# Nanobody mutations against a Halomonas putative quinol monooxygenase

The target is a putative quinol monooxygenase from Halomonas.

Target sequence: MIYVVATSIAKEGFQDLYRESLISLVTPTRKEKGCLLYDLHQDKENASHFIFYEIWDNQSSLDKHSISEHLLAHQERTKEWLVSNDIYILDRIA

Starting nanobody, numbered sequentially along the chain: QVQLVESGGGLVQAEGSLRLSCLVSGDFFSISSLGWYRQAPGKQREFVARITSIGDTNYADSVRGRFTISKDNSKKTLYLQMGSLQPEDTAVYYCRLREYLEYWGQGTQVTVSS

Predicted complex (target, then binder):
């Protein structure tokens, strides 16, 4: 099992556009083989701050997600809208 | 799409200093986590240092206080300033950009003589 936390911060003025683009990832990503969890969150105290919680069954499934049409299109659409996009690949230890 | 090229390695005396550079071409540099890893002969690649997109840094215990990671977003360049070098620091040093995929450079050799 592969555990991912993906964080991002939108540039000022791009929060709503970026949120819509992130939401558009949810249904197609959840349909990918090996996607066990794909949940989008917005920080209650910073509306430009978003976090995905993700669980993938193995590394191959995550690798396929990384080159999926919906993710690549999202990245191209949003590449100038971001302050940060930090992705953490994690072991669950408790 | 993303290419990383390390430079600045070489032979240096113990207690000496080196500065490594990693030039990144393509997307993601300013918004992604970047890091340095190293691999000595016969050993697994190990974490050295990381800098997040917002500038937070983390270091392996073995290099804390001696190495400094930094970046220049305008030049798309990641740096590792290495001070107080010891023979145990001898390794090939790799830069890495973390996206869902990991992007790695080809490495630069650092050799520390006693």

All structures and effects on binding here are computed predictions, not measurements.

## 1. R50T and Y100N

Q: The starting nanobody is the first reference. Its Arg50 (CDR2) grazes target Tyr88, while its Tyr100 (CDR3) hydrogen-bonds to target Glu54 and nestles against Leu62, His65, Ser66, Leu71 and Ile87. What do R50T and Y100N do together?

A: The mutant ranks far worse and has no reliable predicted pose. Losing the tyrosine's extensive contacts is a plausible cause, but the two mutations cannot be separated here.

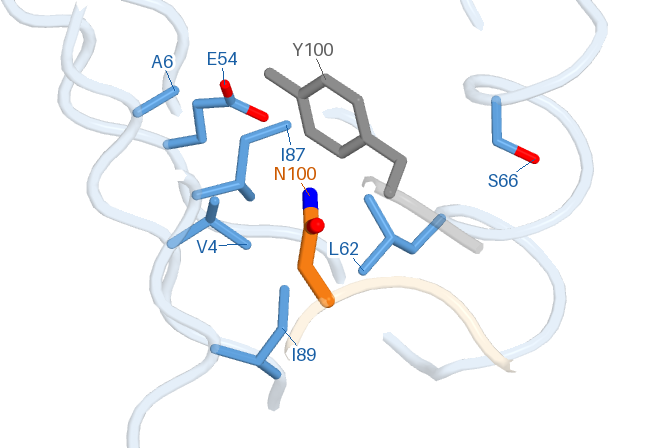
Y100N overlaid on the reference pose near target Glu54, Leu62, Ser66 and Ile87, with the old side chain gray, the new one orange and target residues blue. The close-ups each come from a single predicted structure, whose polar contacts are dashed; the description keeps to bonds found in a majority of the models.

## 2. T52M

Q: Binder Thr52 (CDR2) only brushes the target's strand residues Asp86 and Tyr88. How does T52M fare?

A: It is expected to enhance affinity and becomes the reference. Met52 rests against both residues, although binder Arg98 loses contact with target Ile89. The longer, flexible side chain probably reaches surface that threonine cannot cover.

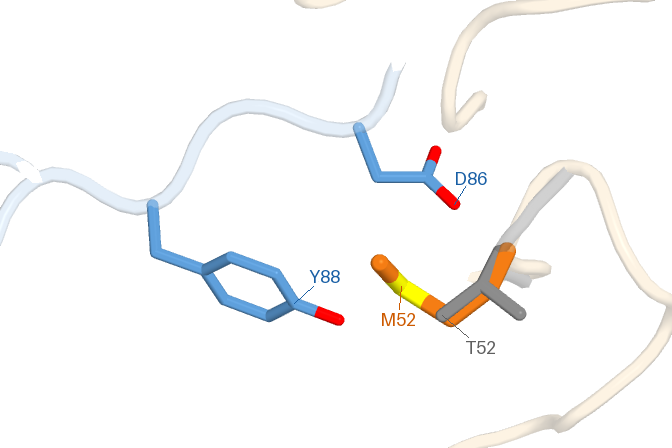
T52M beside target Asp86 and Tyr88.

## 3. I31K

Q: Binder Ile31 (CDR1) lies along target Leu82, Val83, Ser84 and Asn85, sharing a backbone hydrogen bond with Asn85. What follows from I31K?

A: Binding is predicted to weaken, so Ile31 stays. Lys31 keeps the backbone bond and adds a hydrogen bond to the backbone of target Lys79, but loses the close packing. One polar contact apparently cannot replace a hydrophobic side chain's fit along this stretch.

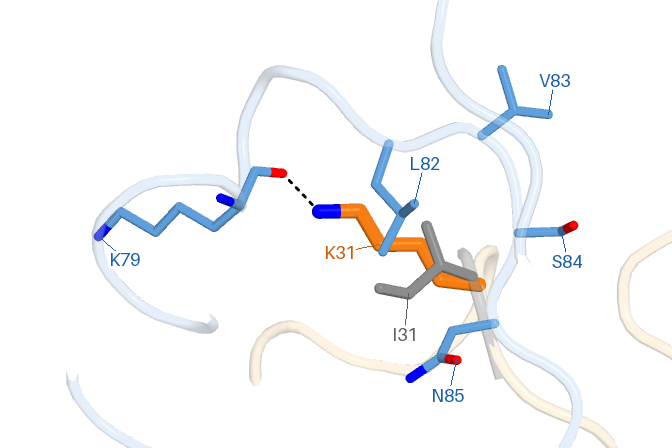
I31K with target Lys79 and the stretch from Leu82 to Asn85.

## 4. F28Y and M52G

Q: Binder Phe28 (CDR1) leans on the target's helical Gln75, and binder Met52 covers target Asp86 and Tyr88. What happens with F28Y plus M52G?

A: The pair ranks far worse, with no dependable placement on the target. Removing the methionine side chain seems more drastic than adding a hydroxyl to the ring, but this mutant isolates neither change.

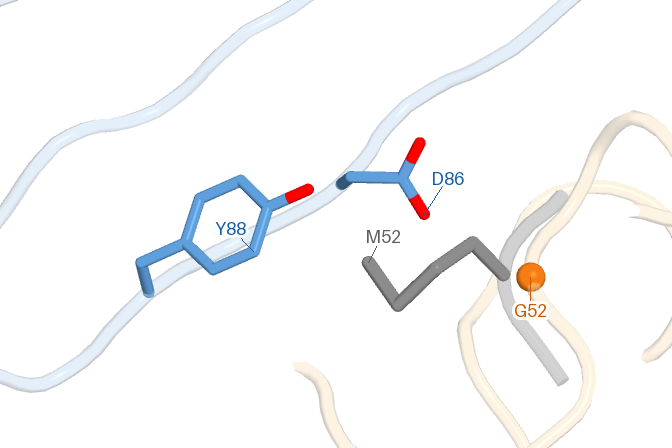
M52G near target Asp86 and Tyr88.

## 5. S53G and L101Q

Q: Binder Ser53 (CDR2) touches target Ser84 and hydrogen-bonds to Asp86 through both backbone and side chain. Binder Leu101 (CDR3) sits against target Ser66 and Ile67. How do S53G and L101Q compare with the reference?

A: Together they are predicted to strengthen binding, and both carry forward. Gly53 keeps the backbone bond to Asp86, neighboring binder Ile54 gains another, and Gln101 hydrogen-bonds to Ser66. Glycine may let the loop settle around Asp86, while glutamine suits a polar partner. Either or both could explain the gain.

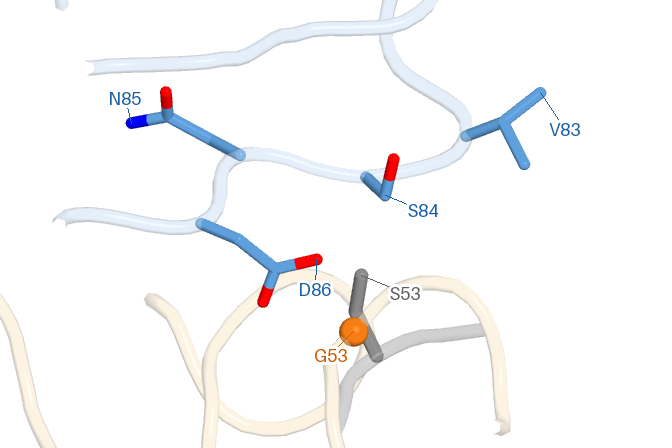
S53G alongside target Val83, Ser84, Asn85 and Asp86.

## 6. Y100R

Q: Binder Tyr100 lies between the target's helical residues and Ile87, hydrogen-bonded to the acidic Glu54. What does Y100R do?

A: A large drop in affinity is expected, and no trustworthy pose emerges. Arginine could in principle pair with Glu54, but its flexible, charged side chain probably substitutes poorly for an aromatic ring among leucines and isoleucine.

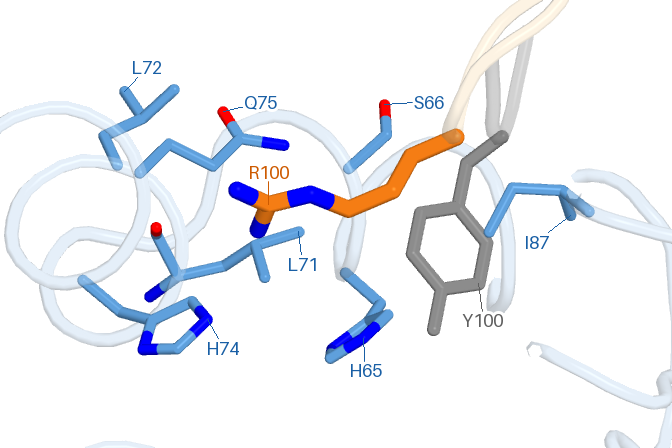
Y100R overlaid on the reference pose near target His65, Ser66, Leu71, Gln75 and Ile87.

## 7. R98V

Q: In the current reference, binder Arg98 (CDR3) again rests on target Ile89. What is the effect of R98V?

A: This mutant ranks far worse. Val98 no longer reaches Ile89 and only skims target Ile87. Although valine is hydrophobic, it seems too short to do what arginine's long side chain does.

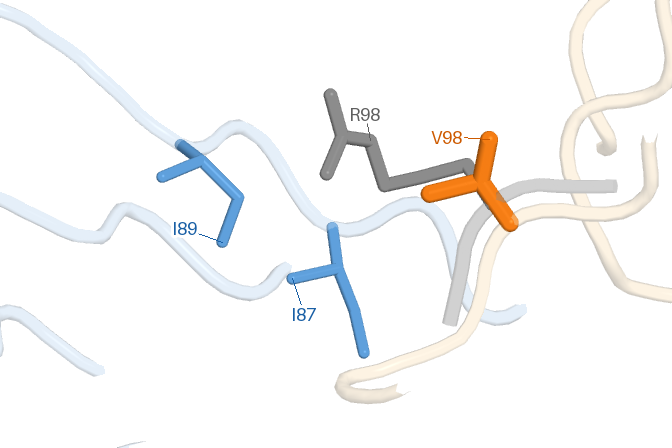
R98V near target Ile87 and Ile89.

## 8. R98G

Q: With binder Arg98 still against target Ile89, how does R98G turn out?

A: It is predicted to weaken binding greatly, leaving the pose uncertain. As with valine, lost reach may matter. The Ile89 contact comes and goes between designs, however, so arginine may also help shape CDR3.

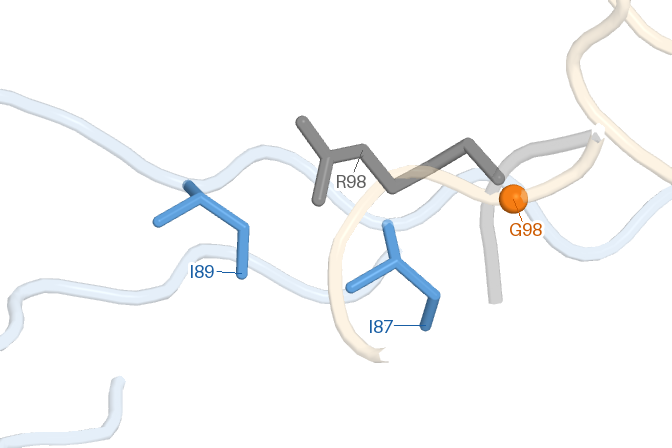
R98G overlaid on the reference pose beside target Ile87 and Ile89.

## 9. D56I

Q: Binder Asp56 (CDR2) has no consistent contact with the target. What comes of D56I?

A: The mutant ranks better and becomes the reference. Ile56 has no lasting contact either, and binder Glu99 loses a hydrogen bond to target Asn85, so the contacts do not explain the gain. Removing a negative charge from the loop that faces target Asp86 might help.

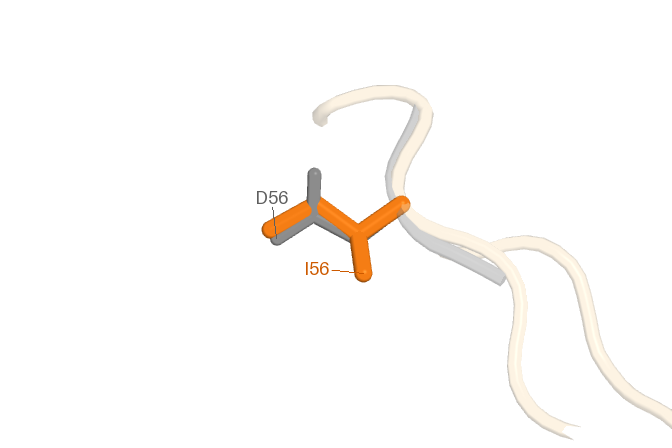
D56I, with no target residue close enough to be drawn.

## 10. Y100H

Q: Binder Tyr100 still bonds to target Glu54 and touches Leu62, His65, Ser66, Leu71 and Ile87. How does Y100H fare?

A: It is expected to reduce affinity sharply. His100 retains Ser66, Leu71 and Ile87 and hydrogen-bonds to target Gln75, but loses Glu54, Leu62 and His65. Binder Phe28 and Gln101 also lose their contacts, while Glu99 regains Asn85. The smaller ring probably cannot reach as deep as tyrosine.

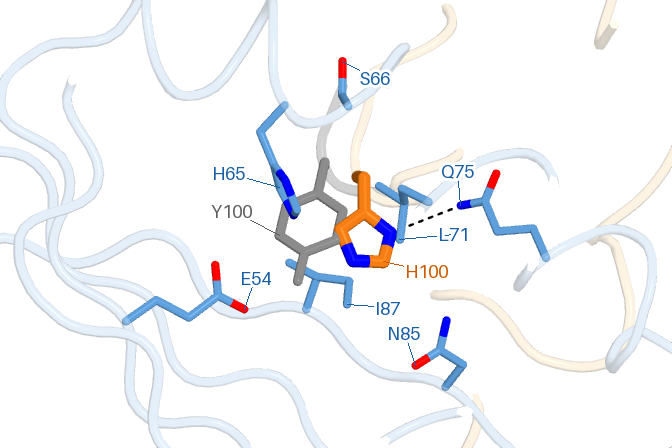
Y100H among target Glu54, His65, Ser66, Leu71, Gln75 and Ile87.

## 11. G53T

Q: Binder Gly53 hydrogen-bonds to target Asp86 through its backbone. What does G53T change?

A: It ranks worse, so glycine stays. Thr53 touches target Ser84 and Asp86 and hydrogen-bonds to the latter, but the backbone bonds from binder positions 53 and 54 disappear. Other contacts shift too: binder Ser33 gains a backbone bond to Asp86, and Glu99 trades target Gln75 for Asn85. A branched side chain likely disturbs the loop's fit.

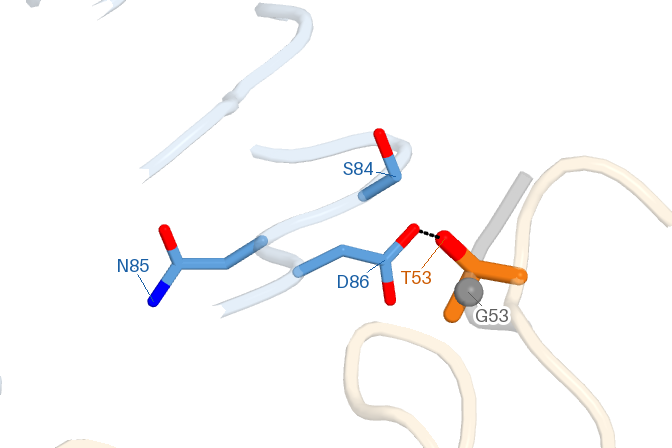
G53T beside target Ser84, Asn85 and Asp86.

## 12. R50K

Q: Binder Arg50 now makes no sustained contact with the target. What is the result of R50K?

A: Predicted affinity is essentially unchanged, and the reference stands. Lys50 also stays clear of the target. Exchanging one long, positive side chain for another probably matters little here.

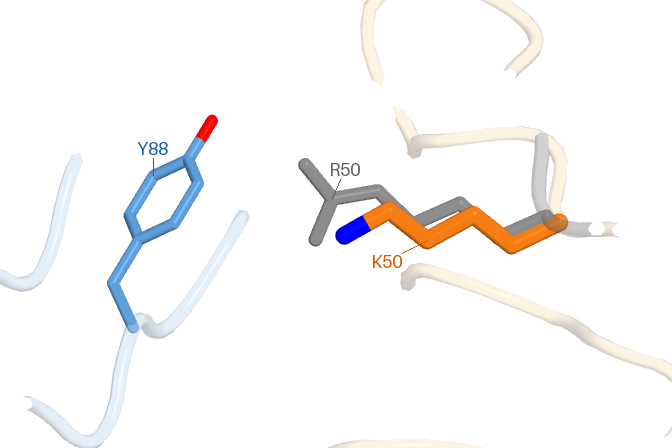
R50K near target Tyr88.

## 13. M52V

Q: Binder Met52 lies against the ring of target Tyr88. What happens with M52V?

A: Much weaker binding is predicted. Val52 contacts target Asp86 instead of Tyr88, and binder Gly53 and Ile54 lose their backbone bonds to Asp86. Binder Glu99 loses its bond to target Gln75, and gains such as a salt bridge from binder Arg50 to Asp86 do not compensate. Like the original threonine, valine is short and branched, suggesting that length matters here.

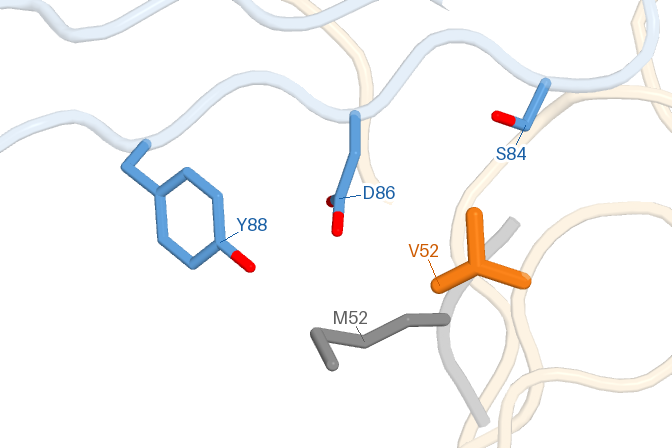
M52V with target Ser84, Asp86 and Tyr88.

## 14. E99Y

Q: Binder Glu99 (CDR3) hydrogen-bonds to target Gln75. How does E99Y compare?

A: It ranks about level with the reference and is not kept. Tyr99 lies against target Gln75 and Asn85, but binder Tyr100 loses its bond to target Glu54, and binder Phe28 and Ile31 each lose a contact. Binder Asp27 meets target Lys79 while approaching the like-charged Glu80. Gains and losses appear to cancel.

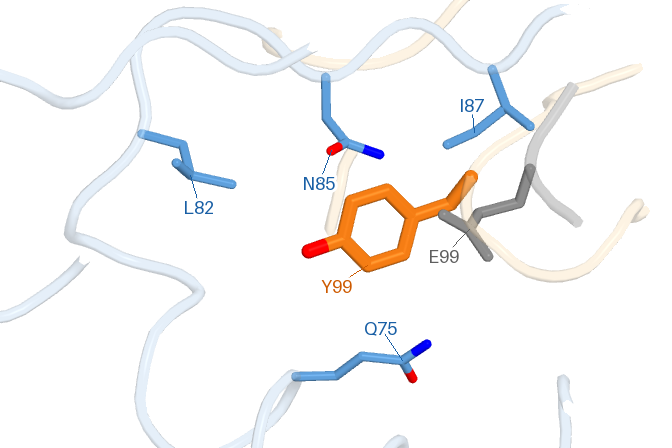
E99Y among target Gln75, Leu82, Asn85 and Ile87.

## 15. Q101K

Q: Binder Gln101 hydrogen-bonds to target Ser66. What does Q101K do?

A: No clear change in affinity is expected, and Gln101 stays. Lys101 only grazes Ser66, and binder Tyr100 loses contact with that residue. The hydrogen bond therefore seems dispensable, at least with another long, polar side chain in place.

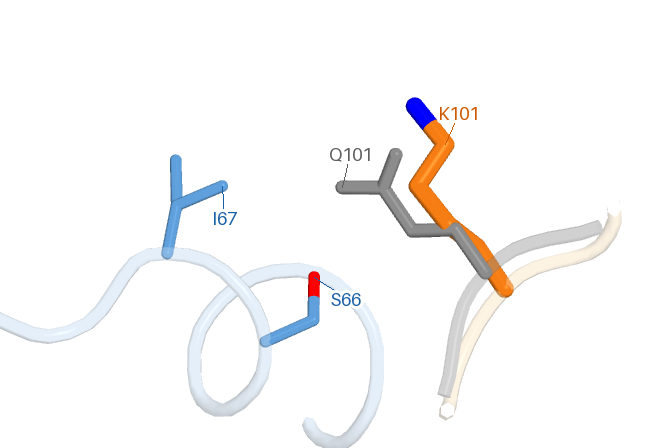
Q101K beside target Ser66 and Ile67.

## 16. F28N

Q: The ring of binder Phe28 rests on target Gln75. What follows from F28N?

A: The mutant ranks about the same, leaving the reference in place. Asn28 makes no regular contact, and binder Glu99 loses its bond to Gln75. These two contacts probably contribute little.

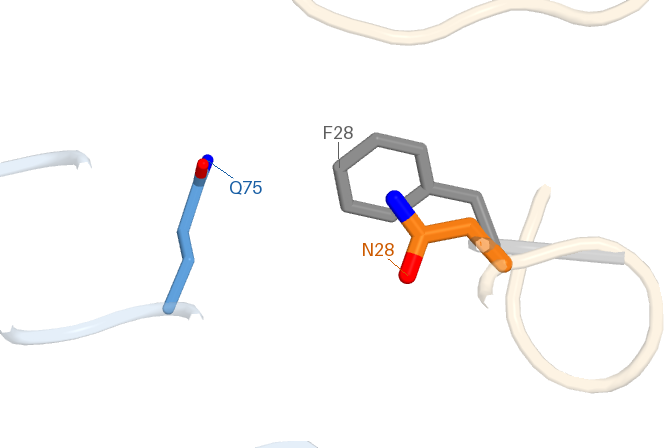
F28N near target Gln75.

## 17. Y100N

Q: Binder Tyr100 spans the site from target Glu54 to Leu71 and Ile87. How does Y100N fare on its own?

A: It is predicted to weaken binding severely, with no credible pose. Asparagine can hydrogen-bond but lacks tyrosine's reach and ring surface, which likely explains the loss. This mutation alone could account for the result of mutant 1.

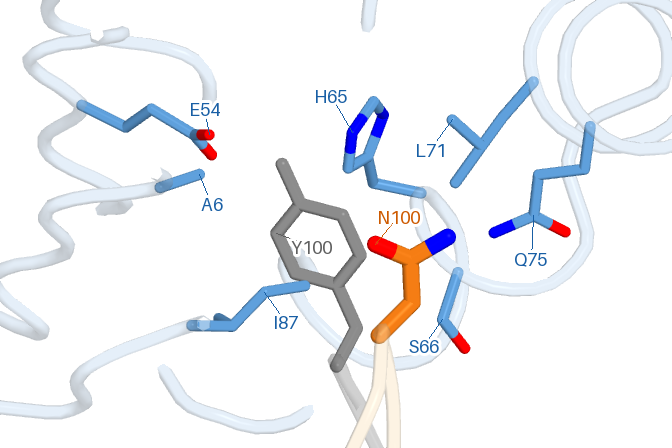
Y100N overlaid on the reference pose near target Glu54, His65, Ser66, Leu71 and Ile87.

## 18. M52G

Q: Binder Met52 leans on target Tyr88. What does M52G do alone?

A: It ranks far worse. Gly52 loses Tyr88 and scarcely meets target Asp86. Binder Ile54 loses its backbone bond to Asp86, though binder Ser33 gains one. Methionine's reach again seems important, and its removal could explain mutant 4 without any effect from F28Y.

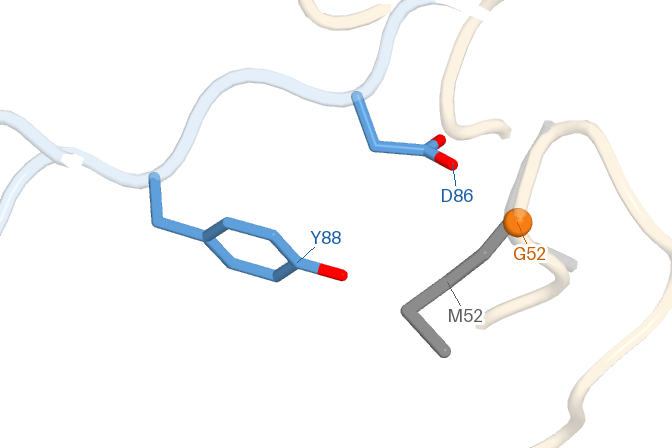
M52G beside target Asp86 and Tyr88.

## 19. G53I

Q: The backbone of binder Gly53 hydrogen-bonds to target Asp86. What is the effect of G53I?

A: Affinity is expected to fall steeply, and the nanobody cannot be placed with confidence. Isoleucine is bulkier than threonine and has no hydroxyl to offer Asp86, so it probably crowds the loop without any polar compensation.

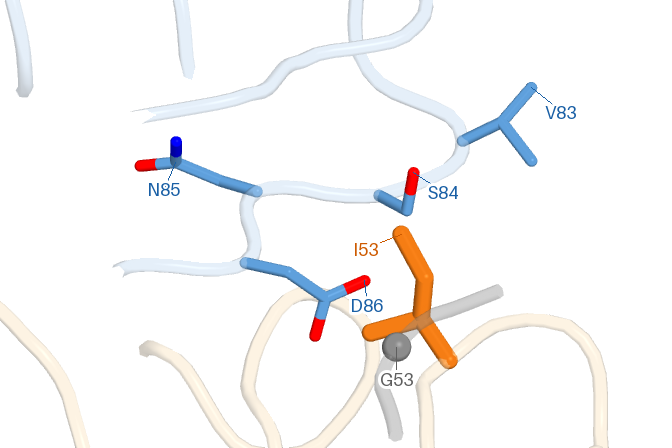
G53I overlaid on the reference pose along target Val83, Ser84, Asn85 and Asp86.

## The best design and what the target wants

The best design carries T52M, S53G, D56I and L101Q. It ranks far better than the start, and its predicted interface is moderately confident.

Final sequence: QVQLVESGGGLVQAEGSLRLSCLVSGDFFSISSLGWYRQAPGKQREFVARIMGIGITNYADSVRGRFTISKDNSKKTLYLQMGSLQPEDTAVYYCRLREYQEYWGQGTQVTVSS

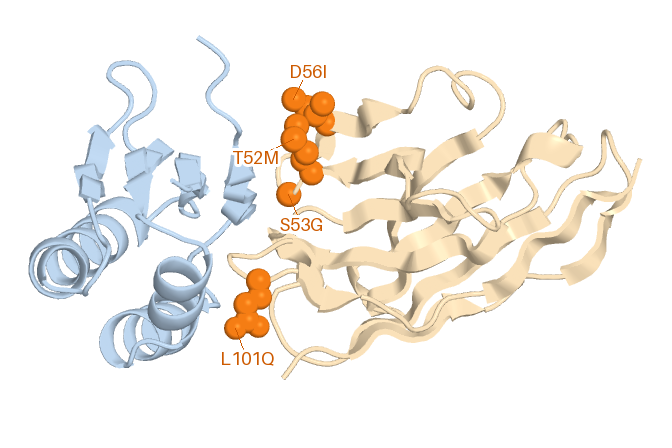
The whole final complex, with the target pale blue, the binder pale orange and the side chains that differ from the start as orange spheres.

The predictions favor a binder that fills the site between the target's helices and strands while gripping the stretch from Leu82 to Tyr88. Binder position 100 needs tyrosine, which combines a broad ring with a hydrogen bond to target Glu54. Histidine, arginine and asparagine all rank far worse.

Along the strand, the predictions favor hydrophobic isoleucine over lysine at binder position 31, and long, unbranched methionine at 52 to reach target Tyr88. Glycine at 53 appears to let the CDR2 backbone bond twice to target Asp86. Arginine is preferred at 98 and isoleucine over aspartate at 56, though the contacts explain the first only partly and the second not at all.

Binder positions 28, 50, 99 and 101 each tolerate the one substitution tested alone. The changes to avoid, by these predictions, are replacing Tyr100, shortening the side chain at 52 or 98, adding branched bulk at 53 and putting lysine at 31.